Researcher: The target is an excisionase family DNA binding protein from Chitinophaga: MESIQIVSLSVAELQQMLDKCAQDAANKAVAHIMAVKHDPNEELTVADLADMFHCSKHTIYRRIKGHKISTVKVGRDIAVKRKFLDLIKKPVVTDK

The starting nanobody, numbered sequentially along its chain, is: EVQLVESGGGLVQPGGSLRLSCAASDYDVDLLDMGWYRQAPGKGREFVAAIDFYDNIYYADSVKGRFTISRDNSKNTVYLQMNSLRAEDTAVYYCAADEAGSGDYDYWGQGTQVTVSS

The two are predicted to dock like this:
């Protein structure tokens, strides 16, 4: 069993390390989102959006219609361009 | 899953009118591509009218100007108003629906008979 180096930390130092880890994770998540968003014309299907936002396809359809988002056909599905993701996040006034 | 029930068929004289209803359950009709098809005895299924997710309306040339498709979201129902009926309109009329963009209709009603006879 490899030895574990024990480092003595104050409560304040532990809190600063935890805050930095959370901030680094958030920055990495933002960087990954920004890399994915670099193509505003990428087509995301209703199924992709439902998976991405952890909601039903019904919710995605209602947001597309309620926000009057332009769609394109991708195979046998409809899709929205990535530039409309911020609208898809917003609930619609006619939410069921 | 979407369930569709047609009603309003019957016997009518040439020149008469009928209004078909297609009540949907378990899904909002304003989020569906919906259409009416008909099948006369010994013939294949023929497109009649449709209303899509974007509220665009389409008609077959043979019924344009005589038939009107509409949607009532409060009753979750799609209608086909059939005016100036002719003998060639005699058929079983089917309501069909699918989720927007699929291009095929996966859900069908049982059909309702329309007979135009003197």
């Amino acid at each position: 069993m490899e030895s574990i180096q024990i480092v003595s930390l104050s409560v304040a130092e532990l809190q600063q390390m935890l805050d930095k880890c959370a901030q680094d994770a958030a920055n990495k998540a933002v960087a990954h989102i920004m890399a994915v968003k670099h193509d505003p014309n990428e087509e995301l299907t209703v199924a992709d959006l439902a998976d991405m936002f952890h909601c039903s396809k019904h919710t995605i359809y209602r947001r597309i219609k309620g926000h009057k988002i332009s769609t394109v056909k991708v195979g046998r599905d409809i899709a929205v361009k990535r530039k409309f993701l911020d609208l898809i996040k917003k609930p619609v006034v006619t939410d069921k | 899953e979407v369930q569709l029930v047609e009603s309003g068929g019957g016997l009518v004289q040439p020149g008469g009118s009928l209004r078909l209803s297609c009540a949907a359950s378990d899904y909002d009709v304003d989020l569906l591509d919906m259409g009416w098809y008909r099948q006369a005895p010994g013939k294949g299924r023929e497109f009649v009218a449709a209303i899509d997710f974007y509220d665009n309306i389409y008609y077959a040339d043979s019924v344009k100007g005589r038939f009107t498709i509409s949607r009532d979201n409060s009753k979750n129902t799609v209608y086909l108003q059939m005016n100036s009926l002719r003998a060639e309109d005699t058929a079983v009329y089917y309501c069909a629906a699918d989720e927007a963009g699929s291009g095929d209709y996966d859900y069908w009603g049982q059909g309702t008979q329309v007979t135009v006879s003197s």

Modeller: All structures and outcomes here are computed predictions, unverified by measurement.

Researcher: The first step changes binder Tyr54 to Leu and Ser102 to Gly. Tyr54 in CDR2 hydrogen-bonds to target Thr71, and Ser102 in CDR3 grazes target Arg76. Does predicted binding go down?

Modeller: Yes, it goes down, and no reliable pose emerges. Leucine cannot make that hydrogen bond, though either substitution could be responsible. The starting design remains the template, the best so far, on which each step builds.

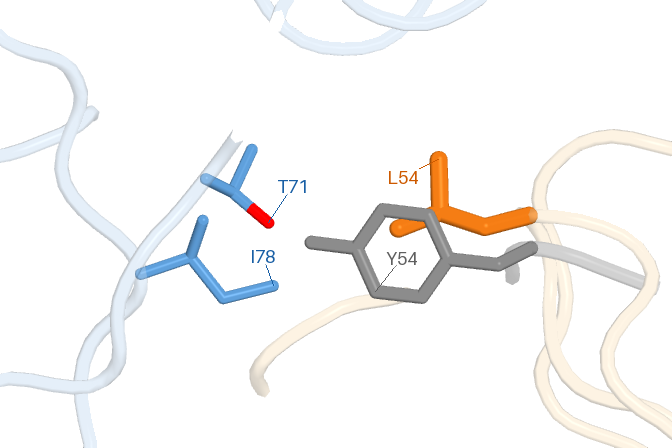
Binder Tyr54 to Leu near target Thr71 and Ile78, with the old side chain gray, the new orange and target residues blue. Dashes in these pictures mark polar contacts in a single prediction; the text goes by what most predictions agree on, which may be fewer bonds.

Researcher: Take binder Leu31 to Ser with Gly101 to Glu. Leu31 in CDR1 rests against the target's helical His58, Tyr61, Arg62 and Lys65; Gly101 in CDR3 skims target Lys73, Arg76, Asp77 and Ile78. Is this predicted to bind more strongly than the template?

Modeller: No, more weakly, with uncertain placement. Serine may be too small and polar to replace leucine's packing, though the glutamate could also contribute.

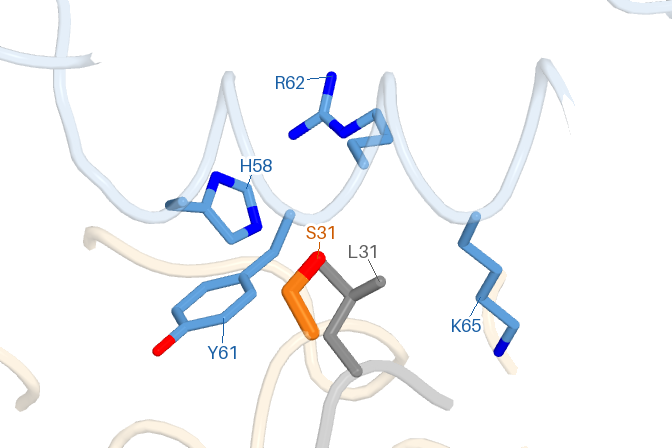
Binder Leu31 to Ser beside target His58, Tyr61, Arg62 and Lys65.

Researcher: Binder Phe53 in CDR2 lies against target Tyr61, Ile64 and Lys65, with a backbone hydrogen bond to Lys65. How would Leu31 to Asp with Phe53 to Leu affect predicted binding?

Modeller: Negatively, most likely, and the docking is unresolved. Both positions contact target Tyr61, so the pair may weaken one shared hydrophobic patch.

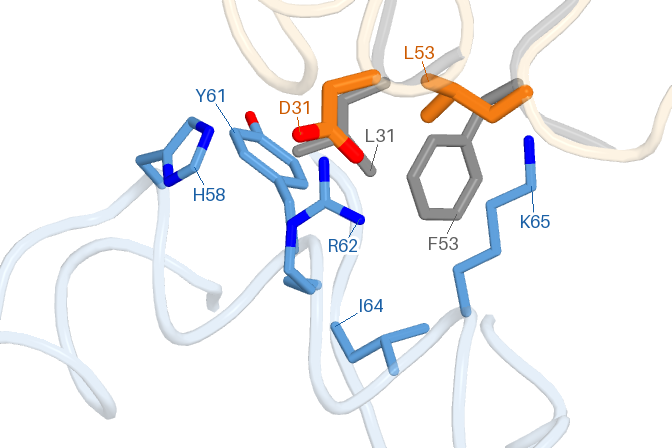
Binder Leu31 to Asp and Phe53 to Leu, overlaid on the earlier pose, with target His58, Tyr61, Arg62, Ile64 and Lys65.

Researcher: Binder Asp55 in CDR2 forms a salt bridge with target Lys65. After Asp55 to Ala and Ser102 to Lys, does modelled binding fall?

Modeller: Yes, it falls, without a dependable pose. Losing the salt bridge is a plausible cause, but the two effects are not separated.

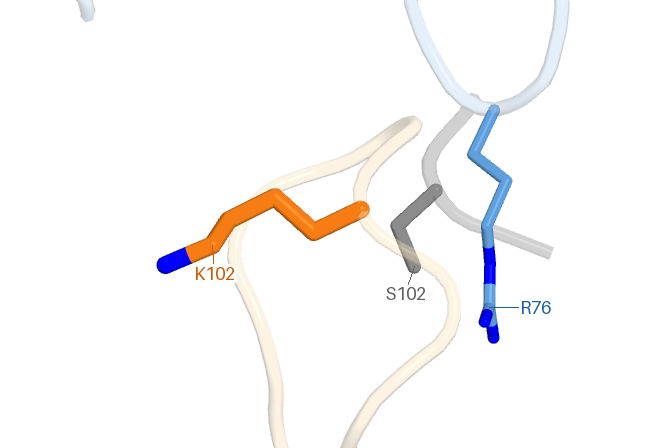
Binder Ser102 to Lys near target Arg76.

Researcher: Is binder Tyr54 to Gln with Ser102 to Asn, at the contacts with target Thr71 and Arg76, expected to bind more tightly?

Modeller: No, less tightly, and its position is unclear. Glutamine can hydrogen-bond, so tyrosine's reach or ring may matter, but both Tyr54 variants also alter position 102.

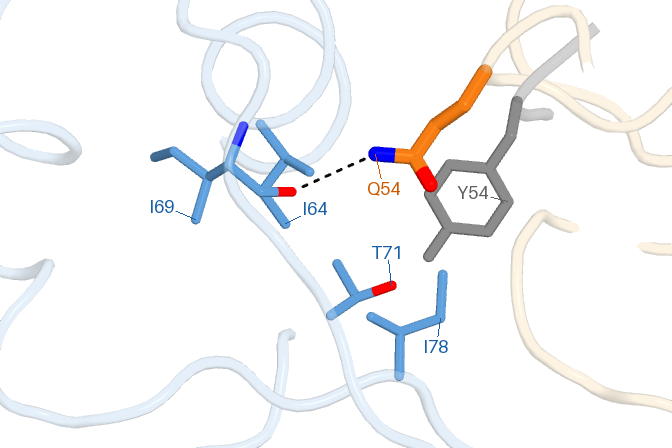
Binder Tyr54 to Gln among target Ile64, Ile69, Thr71 and Ile78.

Researcher: Binder Ala100 in CDR3 only brushes target Tyr61 and Ile78. What is the predicted impact of Ala100 to Pro with Ser102 to Arg?

Modeller: Strongly positive, most likely, and this becomes the template. Pro100 packs against target Tyr61, to which binder Glu99 gains a hydrogen bond. Arg102 leans on target Arg76 and forms a salt bridge with Asp77, despite nearby positive charges on Lys57 and Arg76. Proline may stiffen the loop while arginine extends its reach; neither alone can be credited.

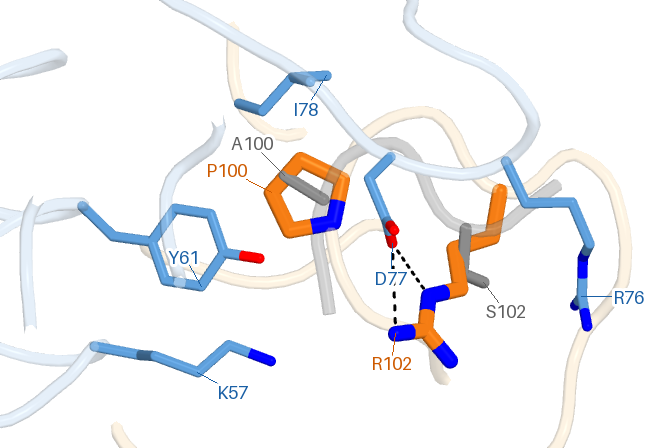
Binder Ala100 to Pro and Ser102 to Arg with target Lys57, Tyr61, Arg76, Asp77 and Ile78.

Researcher: Binder Phe53 to His with Arg102 to Phe alters the contacts around target Tyr61 and Asp77. Does predicted binding drop?

Modeller: Yes, sharply, leaving no trustworthy pose. Histidine is more polar than phenylalanine, and Phe102 cannot form a salt bridge; either might hurt.

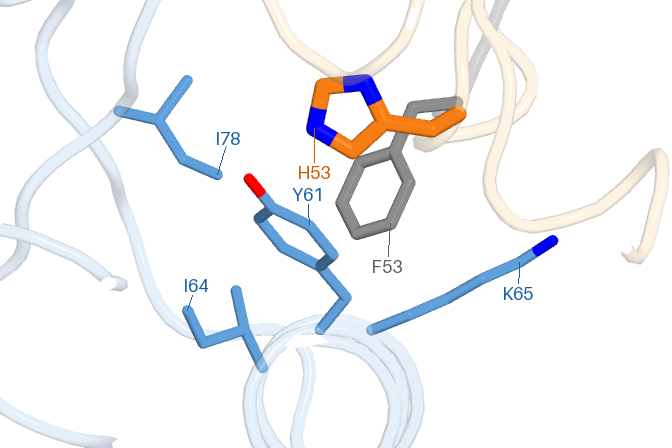
Binder Phe53 to His near target Tyr61, Ile64, Lys65 and Ile78.

Researcher: Does binder Phe53 to Leu alone, against target Tyr61, Ile64 and Lys65, give a stronger predicted binder?

Modeller: No, a much weaker one that the model cannot place with confidence. Hydrophobicity alone seems insufficient; the broad, flat ring probably matters.

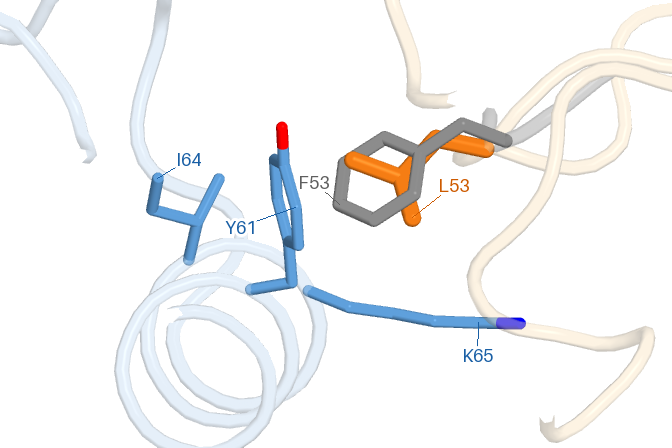
Binder Phe53 to Leu beside target Tyr61, Ile64 and Lys65.

Researcher: How would you describe the expected effect of binder Phe53 to Gly at that same patch?

Modeller: Very negative, with no settled pose. Glycine could still make the backbone hydrogen bond, which again points to the ring's packing.

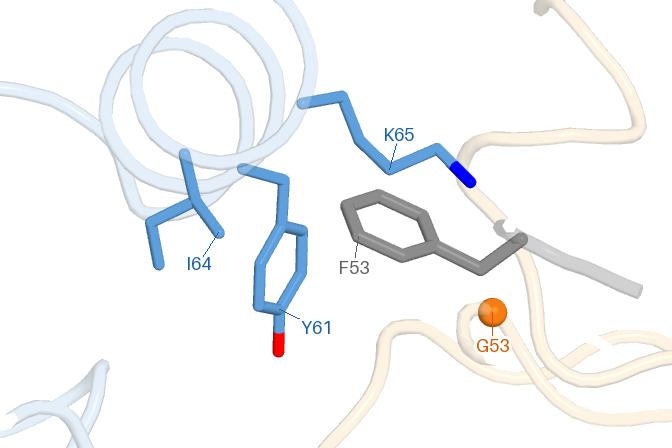
Binder Phe53 to Gly beside target Tyr61, Ile64 and Lys65.

Researcher: Binder Asp55 to Ile replaces the acidic partner of target Lys65. Does computed binding decline?

Modeller: Yes, it declines. Ile55 makes no lasting target contact, and binder Asp28 stops packing against target His58. This single substitution suggests that the charge pair helps seat the binder.

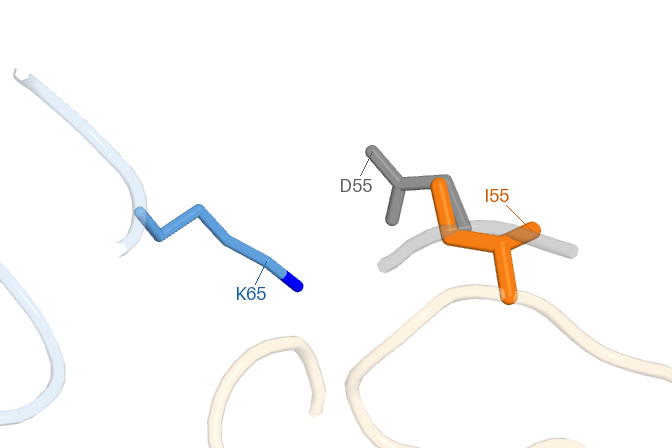
Binder Asp55 to Ile near target Lys65.

Researcher: In the template, binder Asp28 in CDR1 packs and hydrogen-bonds with target His58 and forms a salt bridge with Arg62. Is Asp28 to Thr with Phe53 to Asn predicted to be stronger?

Modeller: No, far weaker, with doubtful docking. Losing the Phe53 ring could suffice, so this says little about Asp28.

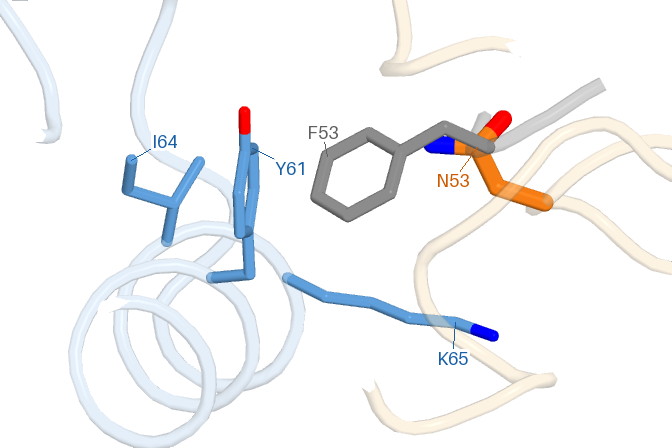
Binder Phe53 to Asn beside target Tyr61, Ile64 and Lys65.

Researcher: Binder Glu99 in CDR3 pairs with target Lys57 and hydrogen-bonds to Tyr61, which Pro100 also touches. What should Glu99 to Ile with Pro100 to Ala do to binding?

Modeller: The predicted effect is strongly negative, and no convincing pose remains. Removing proline may loosen the loop, or branched isoleucine may fit poorly.

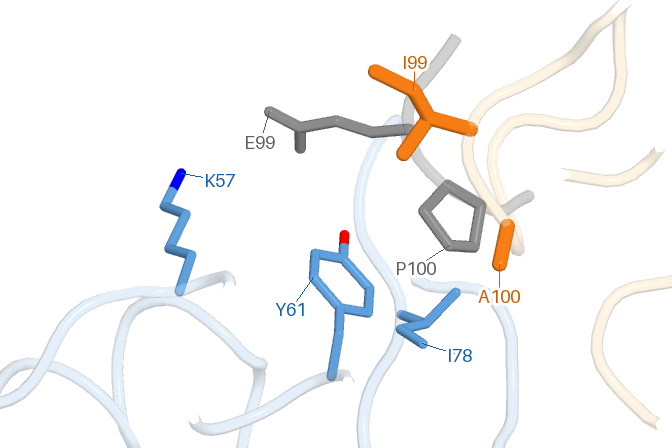
Binder Glu99 to Ile and Pro100 to Ala with target Lys57, Tyr61 and Ile78.

Researcher: Binder Gly101 now makes a backbone hydrogen bond to target Lys73. Does Gly101 to Tyr, with Asp28 to Tyr beside target His58 and Arg62, lower predicted binding?

Modeller: Yes, greatly, and the arrangement is uncertain. Two bulky rings may crowd the interface, and position 28 loses its charge; their shares are unknown.

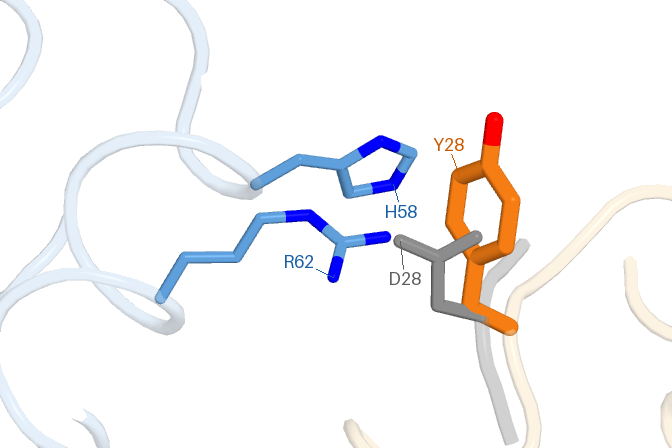
Binder Asp28 to Tyr near target His58 and Arg62.

Researcher: Binder Leu31 to Glu, alone, changes the residue nestled among target His58, Tyr61, Arg62 and Lys65. Is modelled binding stronger?

Modeller: No, much weaker, with no credible placement. Despite its positive neighbours, this site seems to need nonpolar packing, consistent with the serine and aspartate variants.

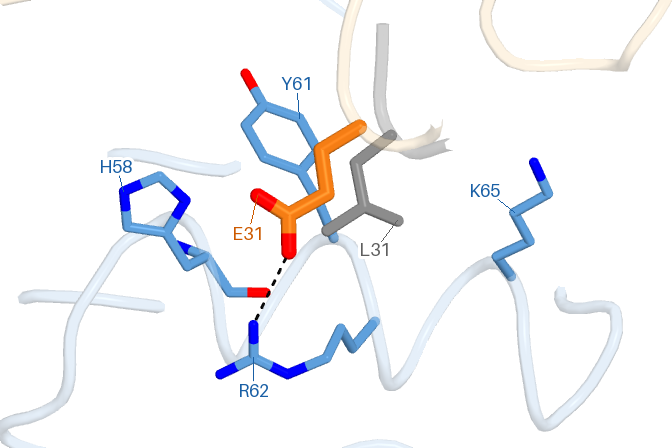
Binder Leu31 to Glu among target His58, Tyr61, Arg62 and Lys65.

Researcher: Binder Asp98 in CDR3 has only marginal contact with target Arg76. How does Asp98 to Ala affect predicted binding?

Modeller: Positively, most likely, making it the new template. Ala98 has no persistent target contact. Binder Arg102 gains a backbone hydrogen bond to target Arg76 but loses its Asp77 salt bridge, and Gly101 loses its bond to target Lys73. The loop may settle differently, but these contacts do not explain the gain.

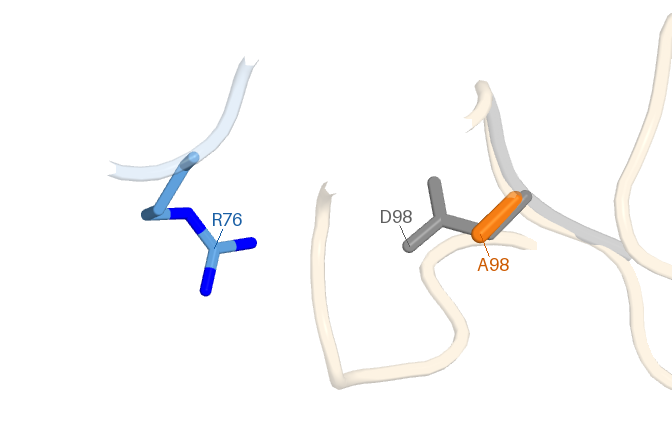
Binder Asp98 to Ala near target Arg76.

Researcher: Binder Met34 in CDR1 makes no regular target contact, while Glu99 engages target Lys57 and Tyr61. After Met34 to Val and Glu99 to His, does predicted binding go down?

Modeller: No, it goes up instead, and both are kept. Val34 stays off the target, and His99 only grazes Tyr61. The Lys57 salt bridge is apparently dispensable here, but the contacts explain neither the improvement nor which substitution brings it.

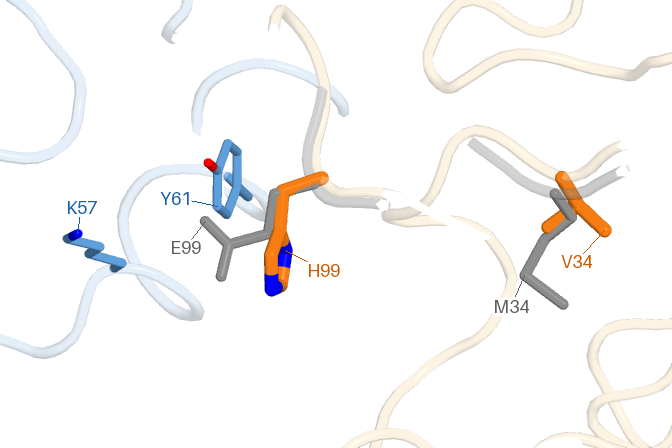
Binder Met34 to Val and Glu99 to His, with target Lys57 and Tyr61.

Researcher: Which design is best overall?

Modeller: That one, carrying Met34 to Val, Asp98 to Ala, Glu99 to His, Ala100 to Pro and Ser102 to Arg. It is predicted to bind far better than the start, with moderate confidence in its interface: EVQLVESGGGLVQPGGSLRLSCAASDYDVDLLDVGWYRQAPGKGREFVAAIDFYDNIYYADSVKGRFTISRDNSKNTVYLQMNSLRAEDTAVYYCAAAHPGRGDYDYWGQGTQVTVSS

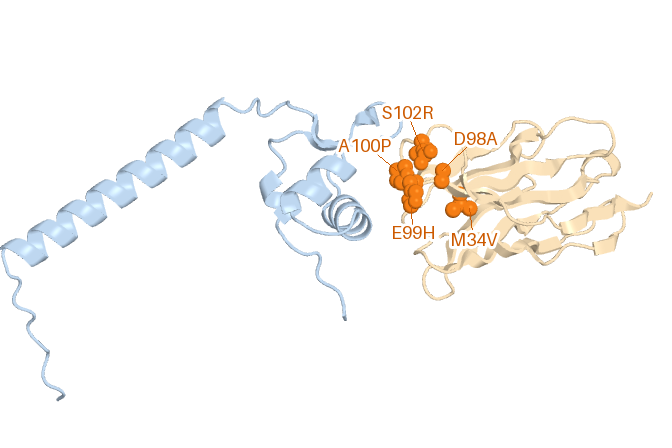
The final complex, with the target pale blue, the binder pale orange and side chains differing from the start as orange spheres.

Researcher: What does this target want from a binder?

Modeller: The predictions favor nonpolar packing around target Tyr61, edged with acidic residues. The clearest preferences are binder Leu31, aromatic Phe53 and Asp55, which pairs with target Lys65. Other modelled contacts, whose individual worth is untested, are binder Tyr27 and Asp28 with target His58, Asp28 and Asp30 with Arg62, Asp30 with Lys65, and Tyr54 with Thr71.

In CDR3, they favor Pro100 against target Tyr61 and Ile78 together with Arg102 against target Arg76, which also pairs with binder Asp104. Acid is not favored everywhere, since alanine fares better than aspartate at binder position 98.

They argue against polar or acidic residues at binder position 31, smaller or more polar ones at 53, and nonpolar ones at 55.